Designing a minibinder against a Holliday junction resolvase

The target is a Holliday junction resolvase from Actinomycetes, a type of enzyme that cuts four-way DNA junctions. The binder is an 80-residue miniprotein. Structures and changes in binding are all computed here, and none has been measured.

Target sequence: MPSFQQRKAVGDAHEKRVAEELALRGWDVSPWGQGVLTEAVRVALRGTGSSLRWTPDLVAAKDRQVFLIDCKSRMTSRITQRHAVERAAVMAHLQLAAWTQLPICYVFDNLDVLTPLDVLMLGRTGPQPVAGSGSPYHLVPTRRSLAFDDVFGTTQQLHTPELGAA

Starting binder: MIYRFDFKLFSRYMRFEVAQFLKNAKDNGSLSDSIREKAQILLDFLDEKAKKSKGMSEDELFSAVKEAAKKFSDLRKEAN

In silico complex, binder last:
Amino acid sequence: MPSFQQRKAVGDAHEKRVAEELALRGWDVSPWGQGVLTEAVRVALRGTGSSLRWTPDLVAAKDRQVFLIDCKSRMTSRITQRHAVERAAVMAHLQLAAWTQLPICYVFDNLDVLTPLDVLMLGRTGPQPVAGSGSPYHLVPTRRSLAFDDVFGTTQQLHTPELGAA
Amino acid sequence: MIYRFDFKLFSRYMRFEVAQFLKNAKDNGSLSDSIREKAQILLDFLDEKAKKSKGMSEDELFSAVKEAAKKFSDLRKEAN
């Protein structure tokens, strides 16, 4: 029964696509966070409530800029046209940005970009989860997002080198 | 054990974000005395909340974080 593997593969495919799109724009990209922890450590961290359970997926570097990138698969409603990020994640990512002194970006399926601070500035609290102990989601209209190219540049390519960028 | 949001750490993050914003506004010619004043109000708010943060509930901490984000949003809108 490969349905669990298929669902994991969808999330892995989004992460791979984001890494590829960054590379096309000149970024060096490395997996980071959860990819460097053993499964036993990840499970233990989830049991503690540690902010490290929210570590982003990728580190991307270009020139003197470094970003931590969290790839958000299946977190955009086609019906309501809103991106969703869990409040607990946003709060942990604000802490992580302060600890690492590195900016954090969420990249959604359509390559829209939001920072944790953008989610708070532009979003609204969604409904409380039915289970009662879960963290609410913050919902941001997709049109309020930053374009991937505005944050990470364009492919290296069509526009800049032939028009005298250097 | 990791218990609660560390507002002092958040305050440091926001100070960095404000500093980057002010540098960008200066570089693109949009820096004004009004923007400097609103930035200082935000920084003072962060200082006041950081001093009180040990006594704040989880809801109060989130409300303070949300208010800081609102002040920063208002600040950014003025530079546009």
């Amino acid at each position: 029964m490969p349905s669990f593997q298929q669902r994991k593969a969808v999330g892995d495919a989004h992460e791979k696509r984001v890494a590829e799109e960054l590379a096309l724009r000149g970024w060096d990209v490395s997996p980071w966070g959860q990819g460097v922890l053993t499964e036993a450590v990840r499970v233990a961290l989830r049991g503690t409530g540690s902010s490290l359970r929210w570590t982003p997926d990728l580190v991307a570097a270009k020139d003197r800029q470094v970003f931590l990138i969290d790839c958000k698969s299946r977190m955009t409603s086609r019906i309501t046209q809103r991106h969703a990020v869990e409040r607990a994640a946003v709060m942990a990512h604000l802490q992580l940005a302060a600890w690492t002194q590195l900016p954090i970006c969420y990249v959604f399926d359509n390559l829209d970009v939001l920072t944790p601070l953008d989610v708070l500035m532009l979003g609204r609290t969604g409904p409380q989860p039915v289970a009662g102990s879960g963290s609410p989601y913050h919902l941001v209209p997709t049109r309020r997002s930053l374009a991937f190219d505005d944050v990470f540049g364009t492919t290296q390519q069509l526009h800049t080198p032939e028009l005298g960028a250097a | 054990m990791i218990y609660r949001f560390d507002f002092k750490l958040f305050s440091r993050y926001m100070r960095f974000e404000v500093a980057q914003f002010l540098k960008n506004a200066k570089d693109n010619g949009s820096l004004s005395d009004s923007i400097r004043e609103k930035a200082q109000i935000l920084l003072d708010f962060l200082d006041e909340k950081a001093k009180k943060s040990k006594g704040m509930s989880e809801d109060e901490l989130f409300s303070a974080v949300k208010e800081a984000a609102k002040k920063f949003s208002d600040l950014r809108k003025e530079a546009n």

The site is mostly helical and nonpolar. The binder's opening loop meets target M91 and Q95, and its first helix lies along L94, A97, A98, W99 and L117. Its third helix covers target R87, M91, L117, L120, M121 and H138. Each variant is built on the running best, initially the starting binder, and compared with it. Mutated positions always belong to the binder.

The first variant changes E to L at position 17 and F to Y at position 72. E17 has no lasting contact, while F72 rests against target L117. Computed binding goes up, and this becomes the running best. L17 grazes L117, and Y72 reaches target M121 as well as L117. Either may help by covering more nonpolar surface.

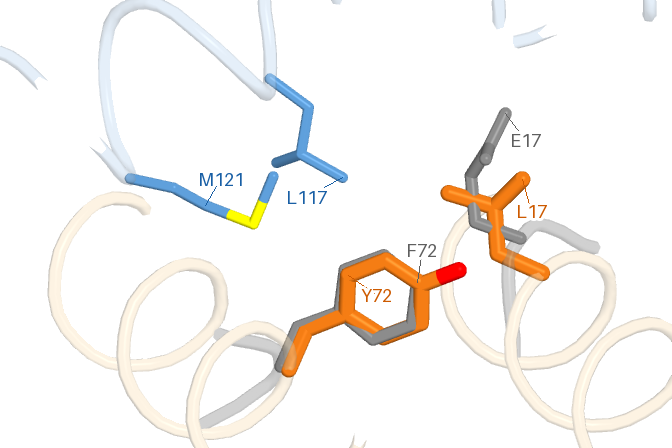
F to Y at 72 and E to L at 17 near L117 and M121, with old side chains gray, new ones orange and target residues blue. Each close-up shows one of several predicted models, with close polar atoms joined by dashes; only those that persist from model to model count as bonds in the text.

Next come R to A at position 4, which brushes target Q95, and F to W at position 62, which sits against target R87, M91, L120 and H138. The variant is a poorer predicted binder. A4 loses its light contact, but W62 keeps all four partners and binder D59 gains a salt bridge to R87, so the contacts do not explain the drop.

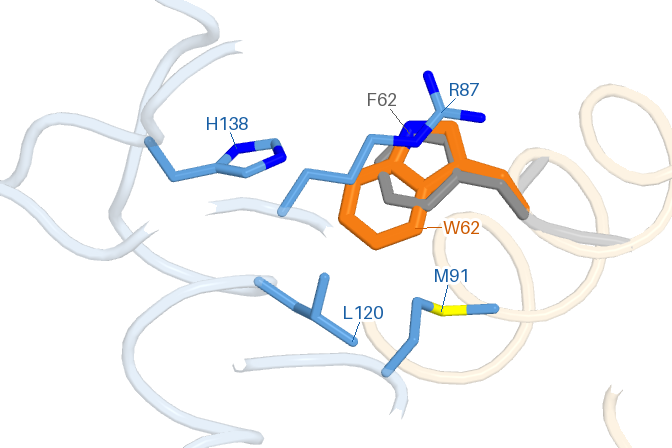
F to W at 62, with target R87, M91, L120 and H138.

Another variant combines L to Y at position 9, Y to D at position 13 and F to Y at position 62. L9 contacts target A98 and W99, Y13 covers A97 and A98, and F62 has its four partners. This is expected to reduce affinity. Y9 loses A98 and D13 loses A97. Y62 gives up L120 but hydrogen bonds to H138, and the D59 salt bridge appears. Thinner packing along the first helix may be the cost.

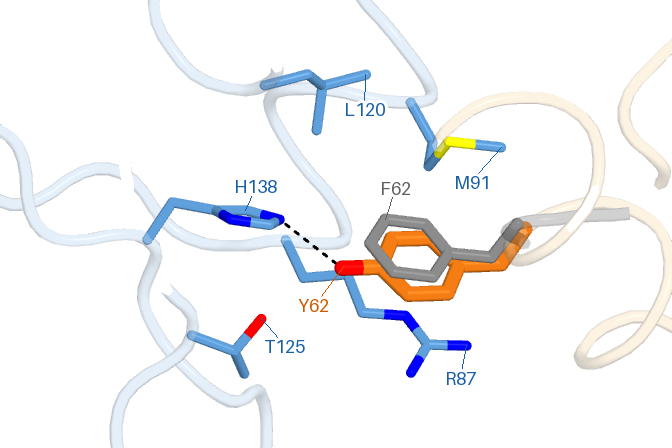
F to Y at 62, among target R87, M91, L120, T125 and H138.

F to W at position 10 is then paired with F to P at position 62, replacing the rings that meet target L94 and the R87 patch. Computed binding falls sharply, and no reliable bound arrangement emerges. Proline removes a broad contact surface and tends to disrupt helices, though the bulkier W10 could also contribute.

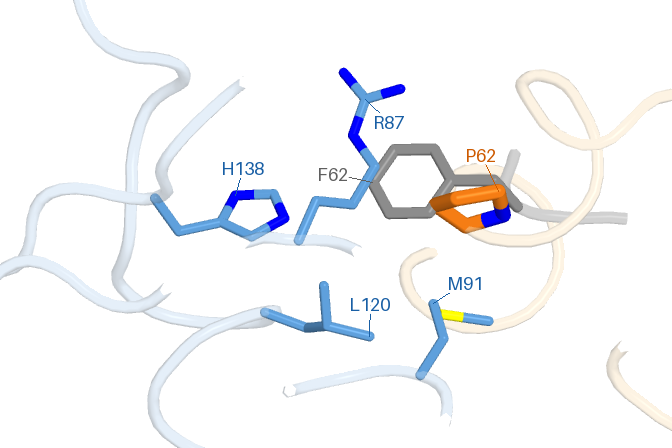
F to P at 62, beside target R87, M91, L120 and H138.

The next mutations are Y to V at position 13, Q to M at position 20 and F to Y at position 62. Y13 lies over the target's two alanines, Q20 has no regular partner, and F62 occupies the R87 patch. The result is inferior by the score. V13 reaches only A98, M20 finds no partner, and Y62 and D59 make the same contacts as in the earlier Y62 variant. Valine may be too short to cover A97.

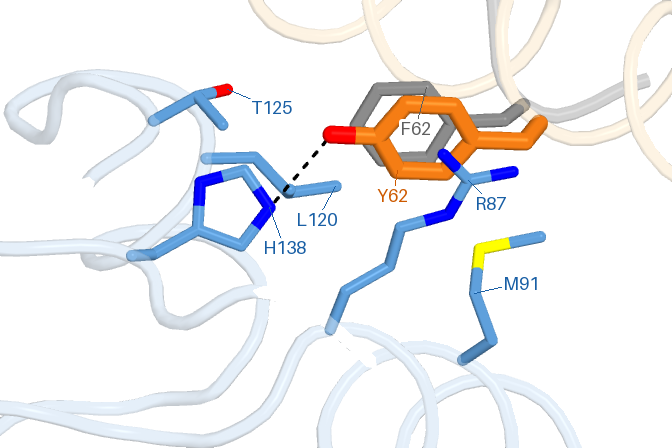
F to Y at 62, shown with target R87, M91, L120, T125 and H138.

Now Y to K at position 13 accompanies L to F at position 17, where the old residues touch the target's alanines and, lightly, L117. This is a much poorer predicted binder, with no dependable placement on the target. Lysine may suit the nonpolar surface badly, or F17 may crowd it.

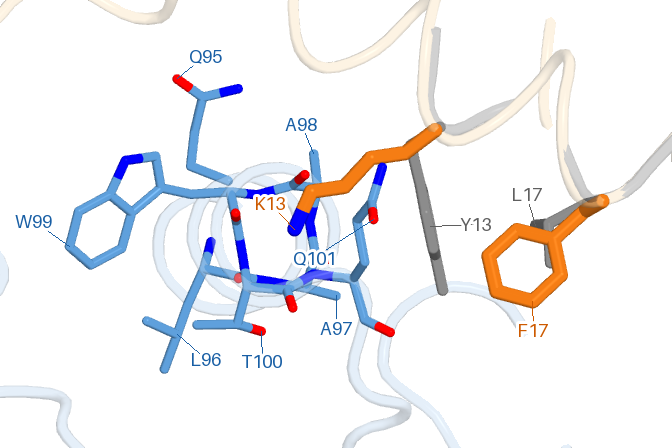
Y to K at 13 and L to F at 17, laid onto the earlier design's pose beside target residues Q95 through Q101.

M to K at position 14 and F to A at position 62 alter the residues lying against target L117 and the R87 patch. Computed binding goes far down, and the complex cannot be modelled with confidence. Both mutations plausibly remove nonpolar packing, one by adding charge and the other by deleting a ring.

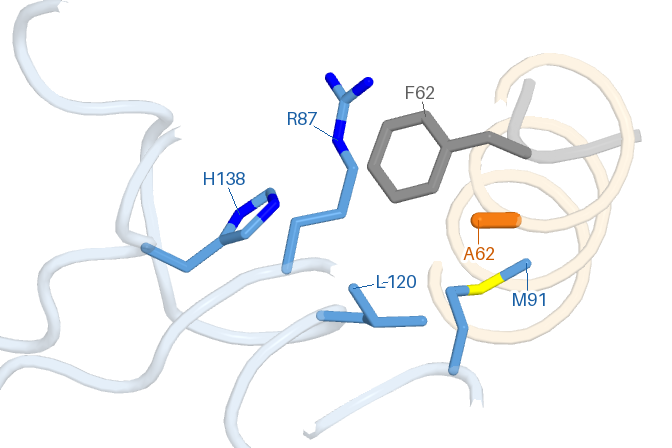
F to A at 62, laid onto the earlier design's pose near target R87, M91, L120 and H138.

An all-aromatic set follows: L to F at position 9, Y to F at position 13 and F to Y at position 62. The old residues meet target A98 and W99, the two alanines, and the R87 patch, respectively. The set is expected to reduce affinity greatly. F9 keeps both partners, F13 loses A97, and Y62 hydrogen bonds to target T125 and H138, with D59 again pairing with R87. These modest differences do not account for so large a fall.

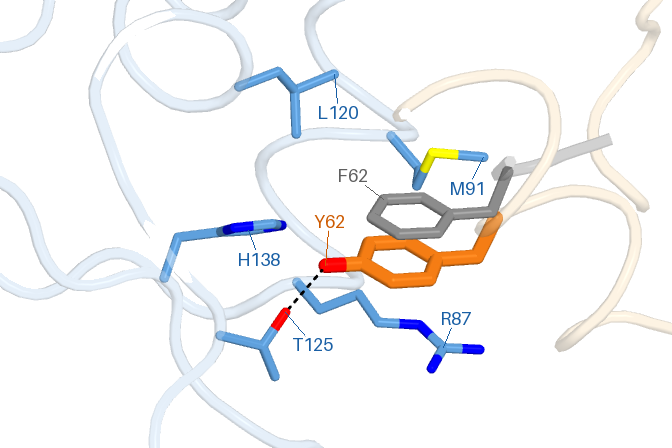
F to Y at 62, facing target R87, M91, L120, T125 and H138.

Then F to L at position 16, which has no stable contact, joins F to Y at position 62 in the R87 patch. The variant is a better predicted binder and becomes the running best. L16 brushes target Q101, Y62 trades L120 for a hydrogen bond to H138, and D59 pairs with R87. A ring with a hydroxyl seems suited to this partly polar patch, although L16 may share the credit. The earlier Y62 variants probably suffered from their other mutations, which always included one at position 13.

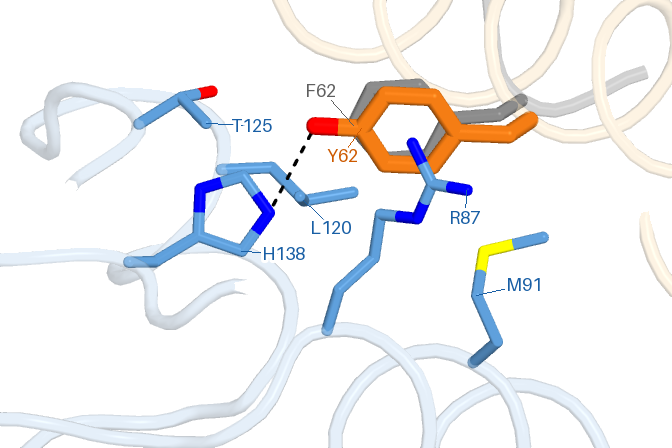
F to Y at 62, surrounded by target R87, M91, L120, T125 and H138.

The following variant has Q to V at position 20, away from the contacts, and V to A at position 65, against target M91. It is far inferior by the score. V20 touches nothing consistently and A65 still meets M91. Binder Y72 loses M121, while F5, Y62 and K66 gain contacts. Alanine may underfill its space, or valine may weaken the first helix, but the contacts leave the cause unclear.

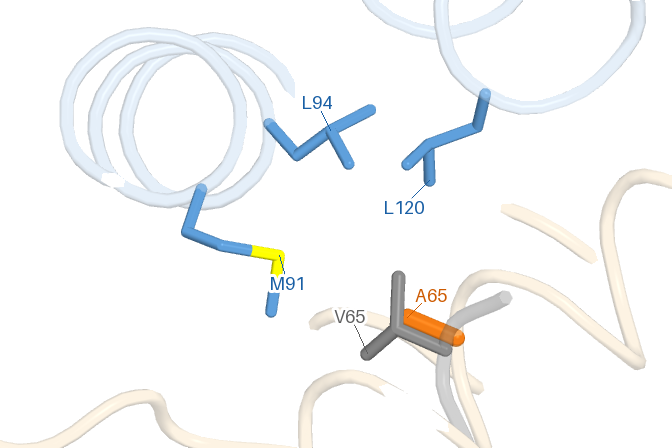
V to A at 65, with target M91, L94 and L120.

Consider Y to Q at position 13, L to F at position 16 and Y to R at position 62. The old residues cover the target's alanines, graze Q101 and hydrogen bond to H138, respectively. Computed binding drops steeply. Q13 keeps only A98, F16 has no partner, and R62 retains M91 but brings positive charge close to target R87. The D59 salt bridge and binder F10's contact with L94 disappear. Repulsion is a likely contributor.

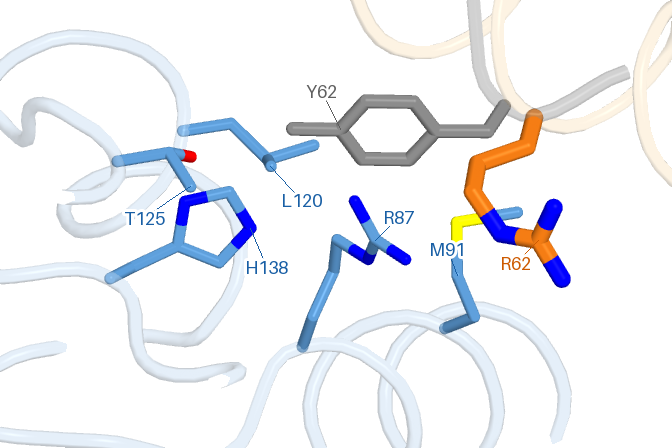
Y to R at 62, near target R87, M91, L120, T125 and H138.

L to F at position 9 is next tried with Y to F at position 72. L9 touches target A98 and W99, and Y72 spans L117 and M121. A much poorer predicted binder results. F9 loses A98 and F72 loses M121, although binder Y3 picks up W99. Leucine may fit better than a ring at 9, and the hydroxyl may give position 72 useful reach.

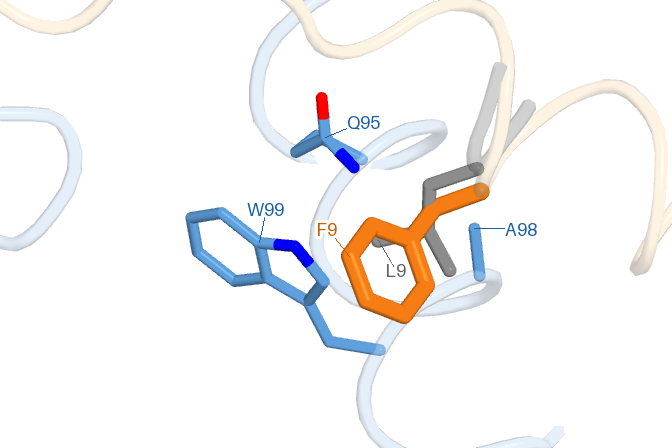
L to F at 9, beside target Q95, A98 and W99.

The next variant carries R to N at position 4, V to Y at position 65 and Y to I at position 72. These positions contact target Q95 lightly, M91, and the L117 and M121 pair. Expected affinity is greatly reduced, and no trustworthy binding mode is found. Tyrosine may be too large for valine's space, and isoleucine too short to replace a ring.

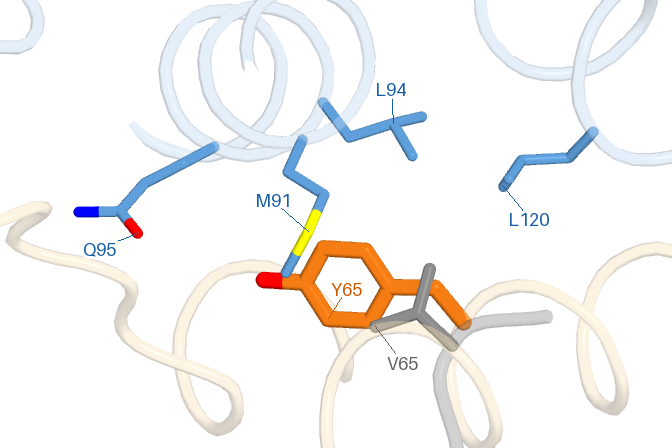
V to Y at 65, among target M91, L94, Q95 and L120.

Another makes F to I at position 5, F to W at position 10 and R to E at position 76. F5 lies against target M91 and Q95, F10 meets L94, and R76 has no lasting partner. Computed binding goes down heavily. I5 adds L94, W10 adds A98, and E76 remains unengaged. The binder shifts, so that its Y3 gains contacts while M14 and Y72 lose theirs around target L117. Repacking one end may pull the other away.

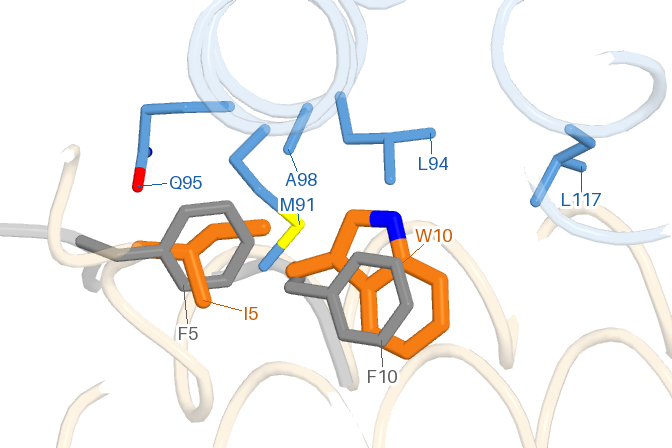
F to I at 5 and F to W at 10, with target M91, L94, Q95, A98 and L117.

Next are I to M at position 2, K to P at position 8 and K to L at position 66. I2 grazes target G49, K8 has no regular contact, and K66 by now only brushes target T125. This variant is superior by the score and becomes the running best. M2 and P8 change no contacts, whereas L66 settles against target L120. That leucine pairing is the most visible explanation, though proline might also steady the start of the first helix.

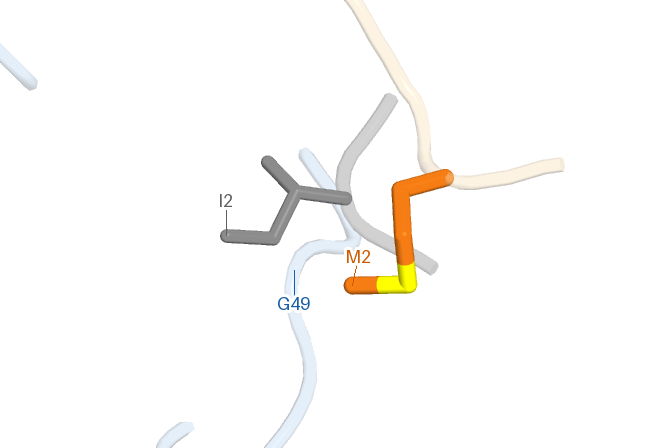
I to M at 2, next to target G49.

R to E at position 4, F to L at position 10 and L to E at position 17 come next. R4 and L17 lightly touch target Q95 and L117, and F10 rests on L94. The mutations are expected to reduce affinity. E4 still brushes Q95, L10 only skims L94 and A98, and E17 makes no lasting contact. Binder Y3 gains target G49, but M14 loses L117. Looser nonpolar packing is a reasonable inference.

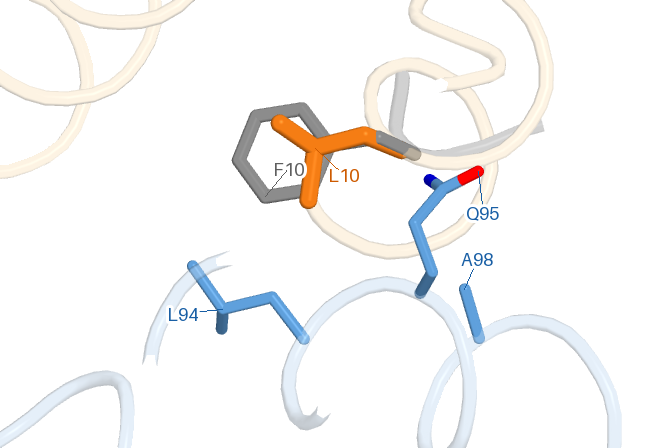
F to L at 10, near target L94, Q95 and A98.

The best design overall carries M2, P8, L16, L17, Y62, L66 and Y72. It is a far better predicted binder than the start, with a confidently modelled interface.

Final binder: MMYRFDFPLFSRYMRLLVAQFLKNAKDNGSLSDSIREKAQILLDFLDEKAKKSKGMSEDELYSAVLEAAKKYSDLRKEAN

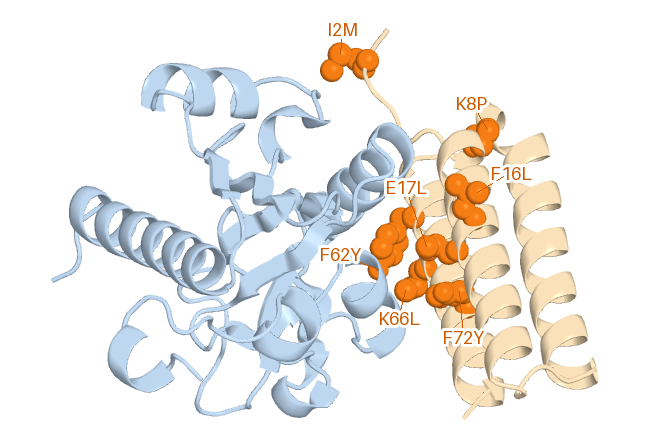
The whole final complex, with the target pale blue, the binder pale orange and side chains that differ from the start as orange spheres.

For this target, the predictions favor closely fitted nonpolar side chains with a few polar contacts around them. In the binder's loop, F5 covers target M91, while Y3 and the backbone of D6 hydrogen bond to Q95. The first helix does best with L9 against target A98 and W99, F10 against L94, Y13 across A97 and A98, and M14 against L117. On the third helix, the predictions favor Y62 bonded to target H138, D59 paired with R87, a compact V65 at M91, L66 and A69 at L120, and Y72 spanning L117 and M121. Binder S73 also meets M121, and K70 bonds to the backbone of target L120 and G123.

The predictions disfavor charge at binder positions 13, 14 and 17, rings at 9, resizing 10 or 65, and replacing the tyrosine at 13 or 72. At 62 they disfavor proline, alanine and positive charge, and tryptophan shows no advantage. Since every variant combines mutations, each single-position preference remains an inference.